Designing a minibinder against a DUF192 domain-containing protein

A tryptophan, with its broad indole ring, is the most distinctive residue at this site on a DUF192 domain-containing protein from Rhodospirillales. It lies in a loop, and the site takes in a second loop bearing leucine and valine. All structures and binding effects described here are predicted by computation, and none is measured in a laboratory.

Target sequence: MALTLCPQEARAGESPRASDDAPLSGRANEIRFERSELTIATARGAHRFRVELALRPEQQRQGLQHRPFLAEDAGMLFVYDQPGPISMWMLNTLIPLDMIFIGANGRIVNIAERTRPKSLVTIPSAGPALAVLEVLGGTSARLGIRPGERVIHPLLVER

Starting binder, 64 residues: EYVDLENSKELIKRYGFDKEEEKKILKNKKLRKKLYEFAEKYGPAQKDNKEELKEFKEMVKKIQ

This is the structural model for those sequences.
């Protein structure tokens, strides 16, 4: 089982010791992502993913940029402050992705499949969305994931 | 690759440059790189960048 590794921040919720003490510096620009698990319930069964969470603006701008690979059960979950139109692109992204747009009710709005690496063509949600799950391109077709299905994660509890 | 003409045309369309600005950007590699860096900084739709975009457009108009 992969552990969540946040070295000096292994204790959740703790303010890092003051400024993460002081990584003086060059590390101030390293972007880290907490890890979590997410399940998609489909007619073919439940599918689990190990996700990194992109919650803050700098995490969301970085996304999966520069990653040379992504495991079949790995992904990144972007969660925004309020529902609305979401636009994505493949800036600096080296591998094809499926972008699964998720509404505030936890259900999939639409899926952009097999996005083209490095393309700056805008990829919009088809309606209001609260979150986007990015997984390896082709995953949705392989697992039968479709619009309307439920995504289960603590950050997607309705409202 | 990220400064290629296809992506530059997408950004030109996205940010609403006029025909004169478009011509300048497409023929000037340095401008295309600056446009890519602008896109990289502000993302596809996350932040209000209207003032910064206006300043970028003014800079493009001044370049010959």

The binder's first helix lies mainly against target Leu120 and its neighbors, while its third helix and the following loop meet target Ser87 to Asn92. Each step is compared with the parent sequence, the best design so far, and its substitutions carry forward only if it comes out ahead.

Step 1. N7H+Q46A. Binder Asn7, in helix 1, hydrogen-bonds to the backbone of target Lys118 and Leu120 and rests against Leu120; Gln46, in helix 4, has no lasting target contact. The pair is predicted to impair binding. His7 still touches Leu120 but loses the hydrogen bonds, perhaps because its ring cannot match the amide's geometry. Binder Tyr2 gains contacts while Glu6 loses its salt bridge to target Arg116, and neither substitution can be blamed alone.

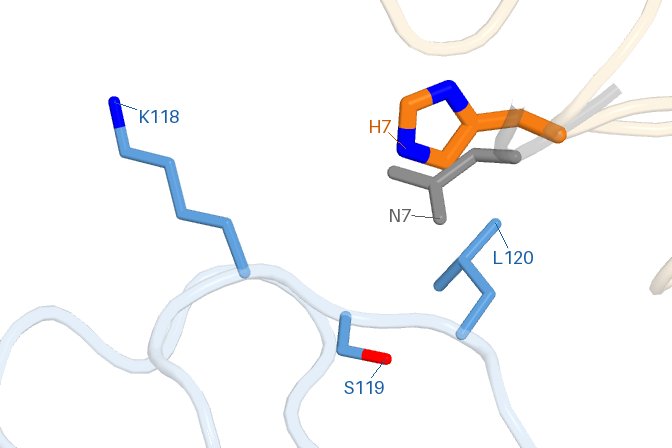
N7H beside target Lys118, Ser119 and Leu120, with the old side chain gray, the new one orange and target residues blue. Each close-up shows one of several predicted models, with close polar atoms joined by dashes; some don't hold up in repeat predictions, and the text doesn't count them.

Step 2. Y36W. In helix 3, binder Tyr36 lies against target Leu91 and Leu120 and hydrogen-bonds to Asn92. Tryptophan comes out far behind in the prediction. The binder can no longer be placed reliably, possibly because the indole is bulkier and lacks the hydroxyl.

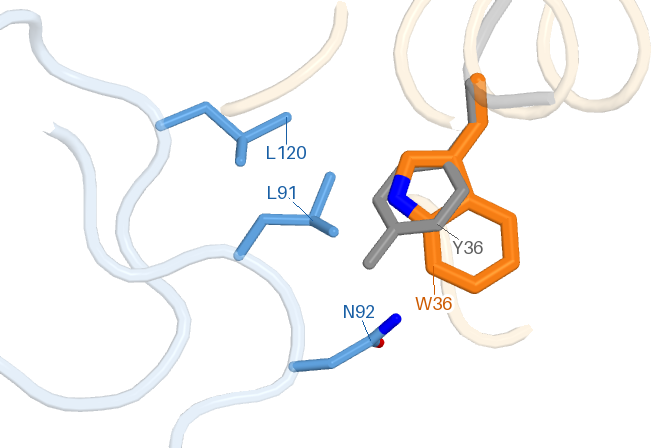
Y36W overlaid on the parent pose, with target Leu91, Asn92 and Leu120.

Step 3. E10L+G43E. Binder Glu10, in helix 1, leans on target Leu120 and Val121, and Gly43, in a loop, grazes Trp89. Together these substitutions are predicted to impair binding severely, leaving no dependable pose. Glutamate may crowd the indole or restrict the loop, though the leucine could equally be responsible.

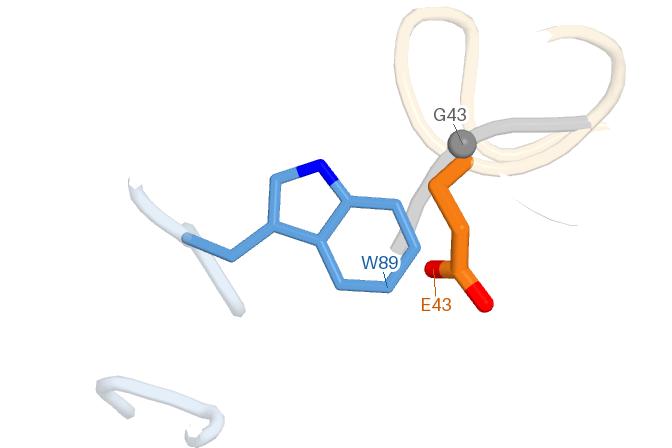
G43E overlaid on the parent pose, near target Trp89.

Step 4. P44L+N49T. Binder Pro44, in the loop after helix 3, touches target Ser87, Met88 and Trp89; Asn49, in helix 4, makes no persistent contact. This variant comes out ahead in the prediction and becomes the parent sequence. The pose shifts, with Leu44 meeting the same three residues and Thr49 still off the interface. A flexible hydrocarbon side chain may fit this patch better than proline's ring, but the two effects are not separated.

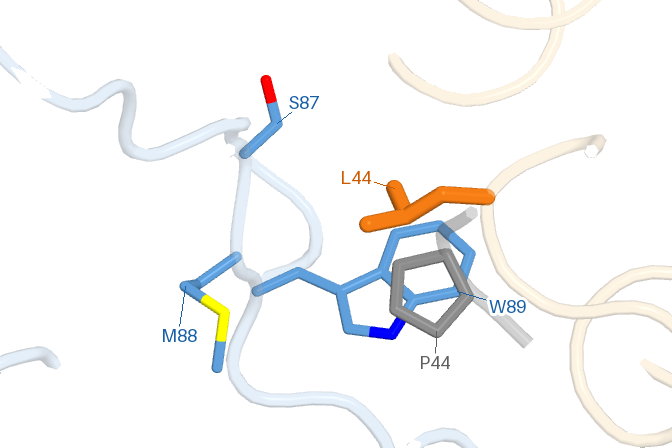
P44L with target Ser87, Met88 and Trp89, the old binder overlaid on the new pose.

Step 5. E10D+Y15E. Binder Glu10 contacts target Leu120 and Val121, while Tyr15, also in helix 1, just brushes Trp89. The prediction puts the pair far behind the parent sequence, with no trustworthy placement. Aspartate has less reach and favors helices less, and glutamate brings charge near the indole; either could be costly.

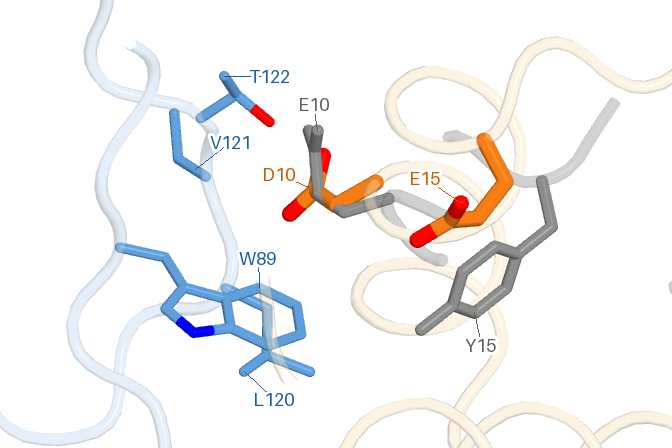
E10D+Y15E with target Trp89, Leu120, Val121 and Thr122.

Step 6. E40Q+K41N. In helix 3, binder Glu40 rests on target Leu91 and hydrogen-bonds to Asn92, and Lys41 lightly touches Arg61. The change is predicted to impair binding greatly, and the pose becomes uncertain. Glutamine keeps glutamate's length, so the carboxylate may matter, although asparagine at 41 could also weaken the helix.

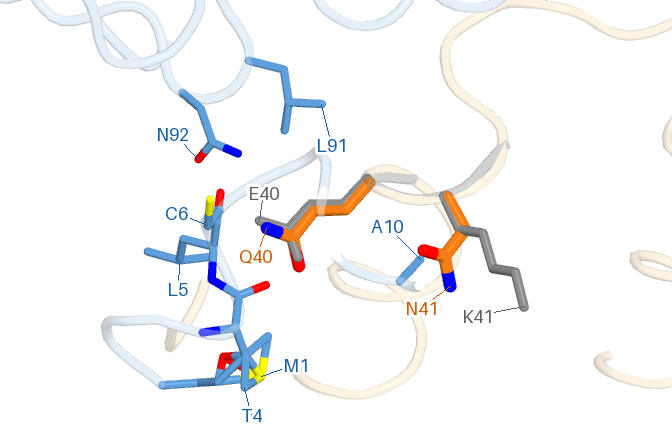
E40Q+K41N overlaid on the parent pose, with target Leu91, Asn92 and residues near the target's N-terminus.

Step 7. N7D. Binder Asn7 supplies the hydrogen bonds to the backbone of target Lys118 and Leu120. Aspartate comes out behind in the prediction. In a shifted pose it still touches Leu120 but, like histidine, forms neither bond. Since its shape is nearly the same as asparagine's, the likely loss is the amide's ability to donate hydrogen bonds.

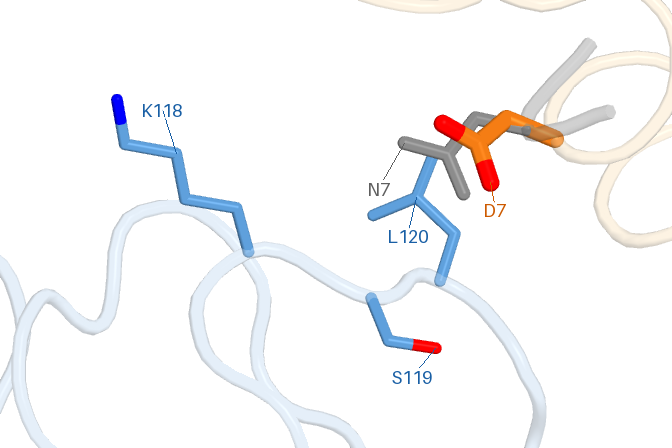
N7D beside target Lys118, Ser119 and Leu120.

Step 8. E10M+Y15F. Binder Glu10 sits against target Leu120 and Val121, and Tyr15 skims Trp89. These substitutions are predicted to impair binding sharply. No reliable complex emerges, so contacts cannot explain the result. Both remove polar groups, a reminder that hydrophobic neighbors do not guarantee a gain from hydrophobic substitutions.

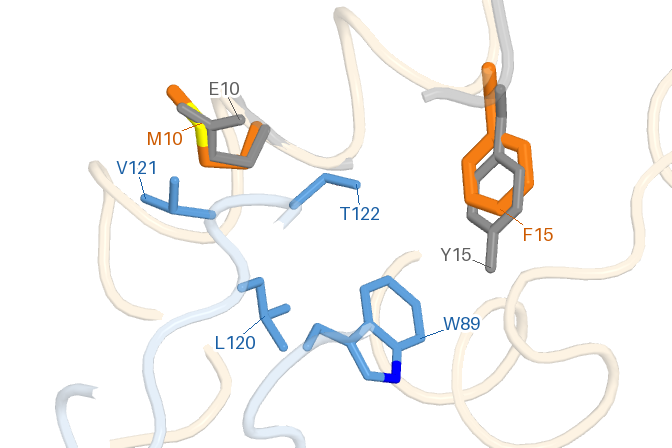
E10M+Y15F with target Trp89, Leu120, Val121 and Thr122.

Step 9. A39I. The methyl group of binder Ala39, in helix 3, meets target Trp89. Isoleucine falls far behind in the prediction, and the binder's position is left in doubt. The helix probably approaches the indole too closely to admit a larger, branched side chain.

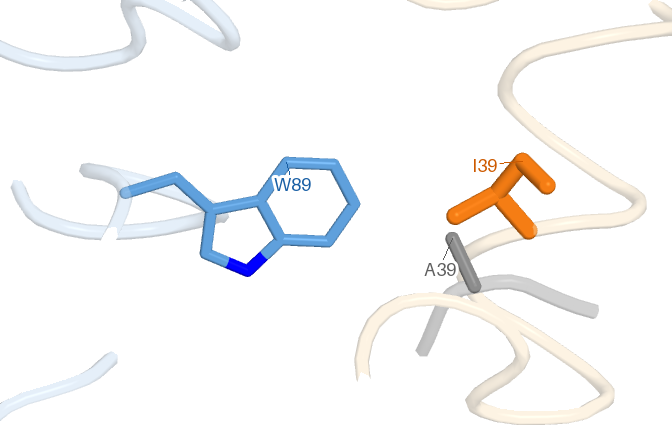
A39I next to target Trp89.

Step 10. Y2H+E10M. In the parent sequence, binder Tyr2, in the N-terminal loop, lies along target Lys118, and Glu10 touches Leu120 and Val121. This combination is predicted to impair binding. The pose moves and His2 loses steady contact, while Met10 keeps both neighbors. Methionine can evidently occupy this position, but its share of the loss is unknown.

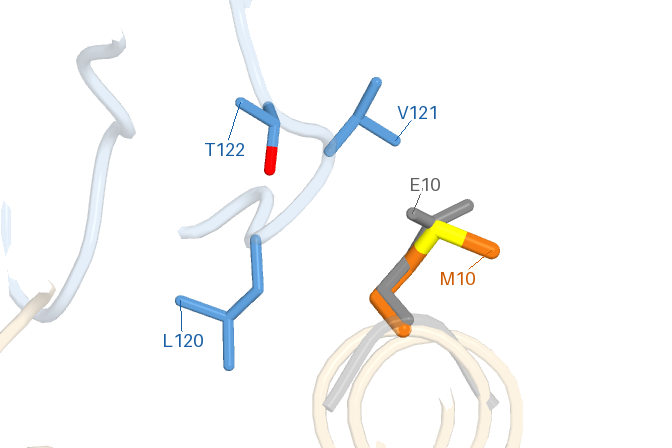
E10M with target Leu120, Val121 and Thr122.

Step 11. E10D+Y36H. Binder Glu10 meets target Leu120 and Val121, while Tyr36 spans Leu91 and Leu120 and bonds to Asn92. The variant comes out far behind in the prediction and cannot be positioned with confidence. Both replacements are shorter, so together they may leave Leu120 poorly covered.

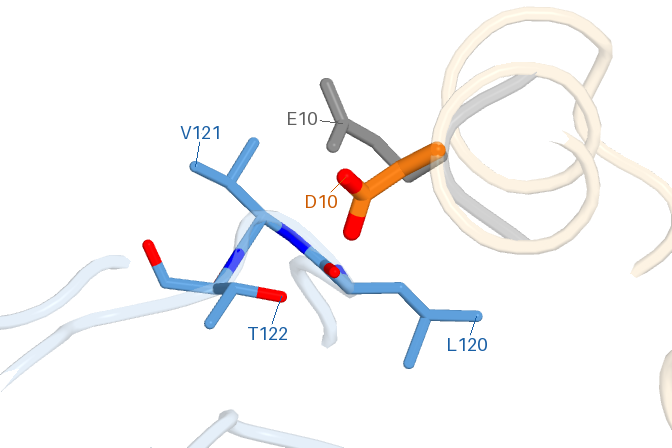
E10D overlaid on the parent pose, with target Leu120, Val121 and Thr122.

Step 12. E40T. Binder Glu40 touches target Leu91 and hydrogen-bonds to Asn92. On its own, threonine is predicted to impair binding severely, and no clear pose remains. Short, uncharged and branched near the backbone, it probably cannot reproduce glutamate's combination of reach and a terminal carboxylate.

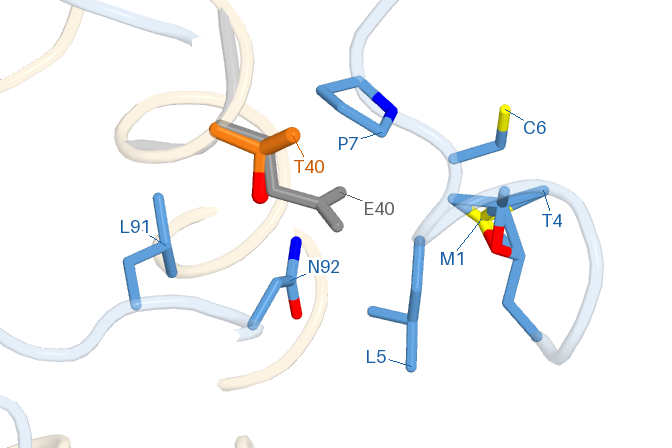
E40T overlaid on the parent pose, with target Leu91, Asn92 and the target's N-terminal residues.

Step 13. Y36F. Binder Tyr36 sets its ring against target Leu91 and Leu120 and hydrogen-bonds to Asn92. Removing only its hydroxyl puts the design far behind in the prediction. In a shifted pose, Phe36 keeps both leucine contacts but loses the hydrogen bond. This strongly suggests that the hydroxyl is important, in keeping with the tryptophan and histidine variants.

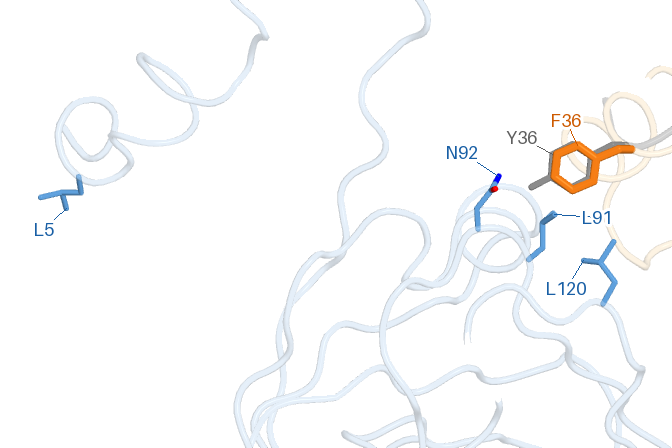
Y36F among target Leu5, Leu91, Asn92 and Leu120.

Step 14. Y2V. The ring of binder Tyr2 rests against target Lys118. Valine leaves predicted binding essentially unchanged, and the parent sequence is kept. The pose shifts and Val2 has no lasting contact, so the Lys118 contact appears dispensable. That casts suspicion on E10M in step 10, without proving it responsible.

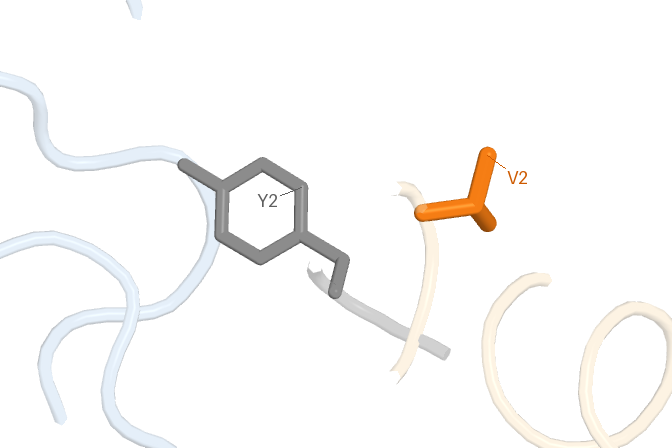
Y2V, the old binder overlaid on the new pose, with no target residue close enough to draw.

Step 15. Y2W+A39G. Binder Tyr2 touches target Lys118, and Ala39 touches Trp89. The pair is predicted to impair binding greatly, with no credible placement. Glycine removes the methyl group facing the indole and tends to destabilize helices, though the added bulk at position 2 may also contribute.

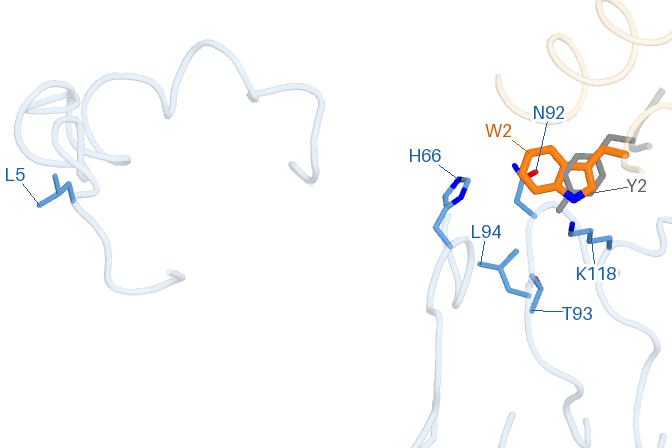
Y2W with nearby target residues, including Asn92, Leu94 and Lys118.

Step 16. E6D+E40D. Binder Glu6, in helix 1, forms a salt bridge with target Arg116; Glu40 contacts Leu91 and bonds to Asn92. Shortening both leaves the design far behind in the prediction. As the pose shifts, Asp6 loses the salt bridge, and Asp40 keeps its hydrogen bond but leaves Leu91. Binder Tyr36 also loses target Leu120, although binder Arg14 gains contact with target Trp89 and a bond to the Leu120 backbone. Preserving charge seems insufficient when reach is lost.

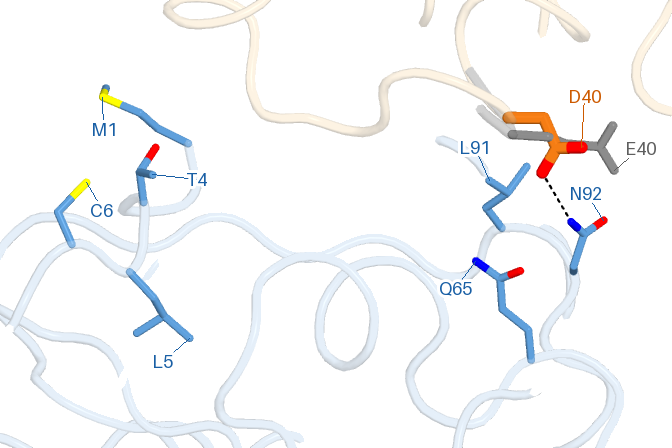
E40D with target Leu91, Asn92, Gln65 and the target's N-terminal residues.

Step 17. Y36P. Binder Tyr36 links target Leu91, Asn92 and Leu120. Proline is predicted to impair binding drastically, and the pose is unresolved. It offers neither an aromatic ring nor a hydroxyl, and it probably distorts helix 3 as well.

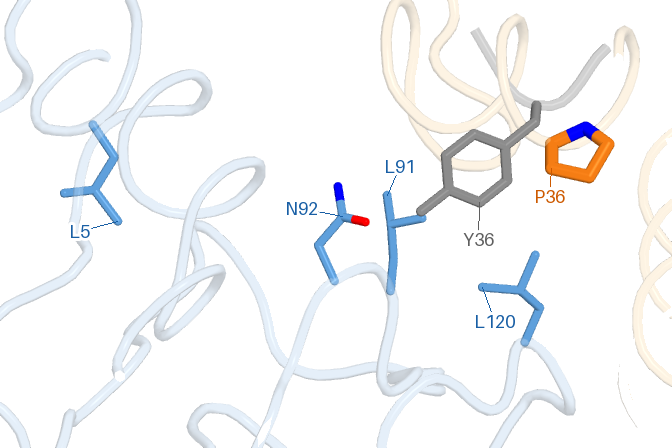
Y36P with target Leu5, Leu91, Asn92 and Leu120.

Step 18. R14T. Binder Arg14, in helix 1, initially lay against target Trp89 and hydrogen-bonded to Thr122, but in the parent sequence it only grazes Ser87 and Thr122. Threonine comes out far ahead in the prediction and is carried forward. Thr14 settles against target Thr122. A compact side chain plausibly makes this contact more easily than a long, flexible, charged one.

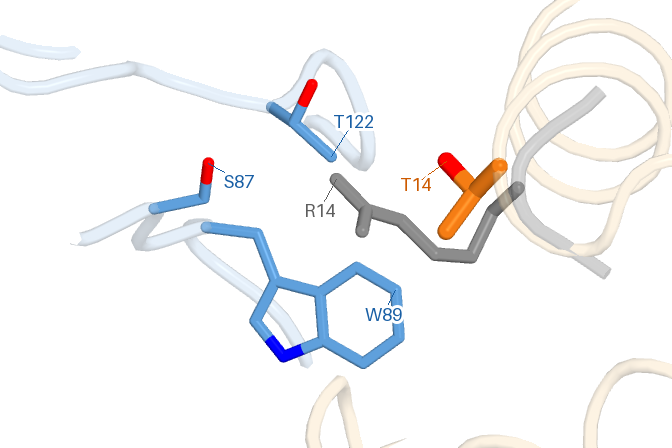
R14T with target Ser87, Trp89 and Thr122.

The best design overall carries R14T+P44L+N49T. It comes out far ahead of the starting binder in the prediction, and its interface is modelled with confidence.

Final sequence: EYVDLENSKELIKTYGFDKEEEKKILKNKKLRKKLYEFAEKYGLAQKDTKEELKEFKEMVKKIQ

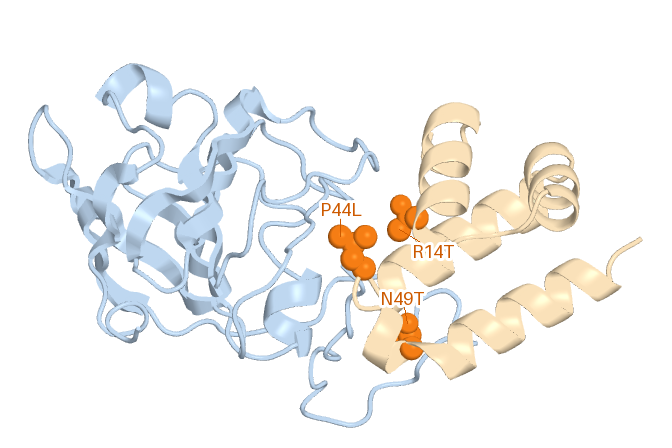
The final complex, with the target pale blue, the binder pale orange and the side chains that differ from the start as orange spheres.

The predictions favor a binder that covers the target's hydrophobic loop residues while placing a few polar groups precisely. At target Leu91 and Asn92, they favor tyrosine at binder position 36, for its ring and hydroxyl, and glutamate at 40, apparently for both length and charge. Along the backbone of target Lys118 and Leu120 they favor the amide of binder Asn7, and against target Thr122 a compact threonine at 14.

Around target Trp89, the favored arrangement is a small alanine at binder position 39 and leucine at 44, the latter tested only alongside N49T. Binder Leu11, never varied, touches both Trp89 and Leu120. Binder Glu10 is best retained against target Leu120 and Val121, though it was never changed alone, while position 2 tolerates valine. The predictions argue against bulk at 39, a long arginine at 14, shortened acidic side chains, and even conservative substitutions that remove the hydrogen bonds at 7 or 36.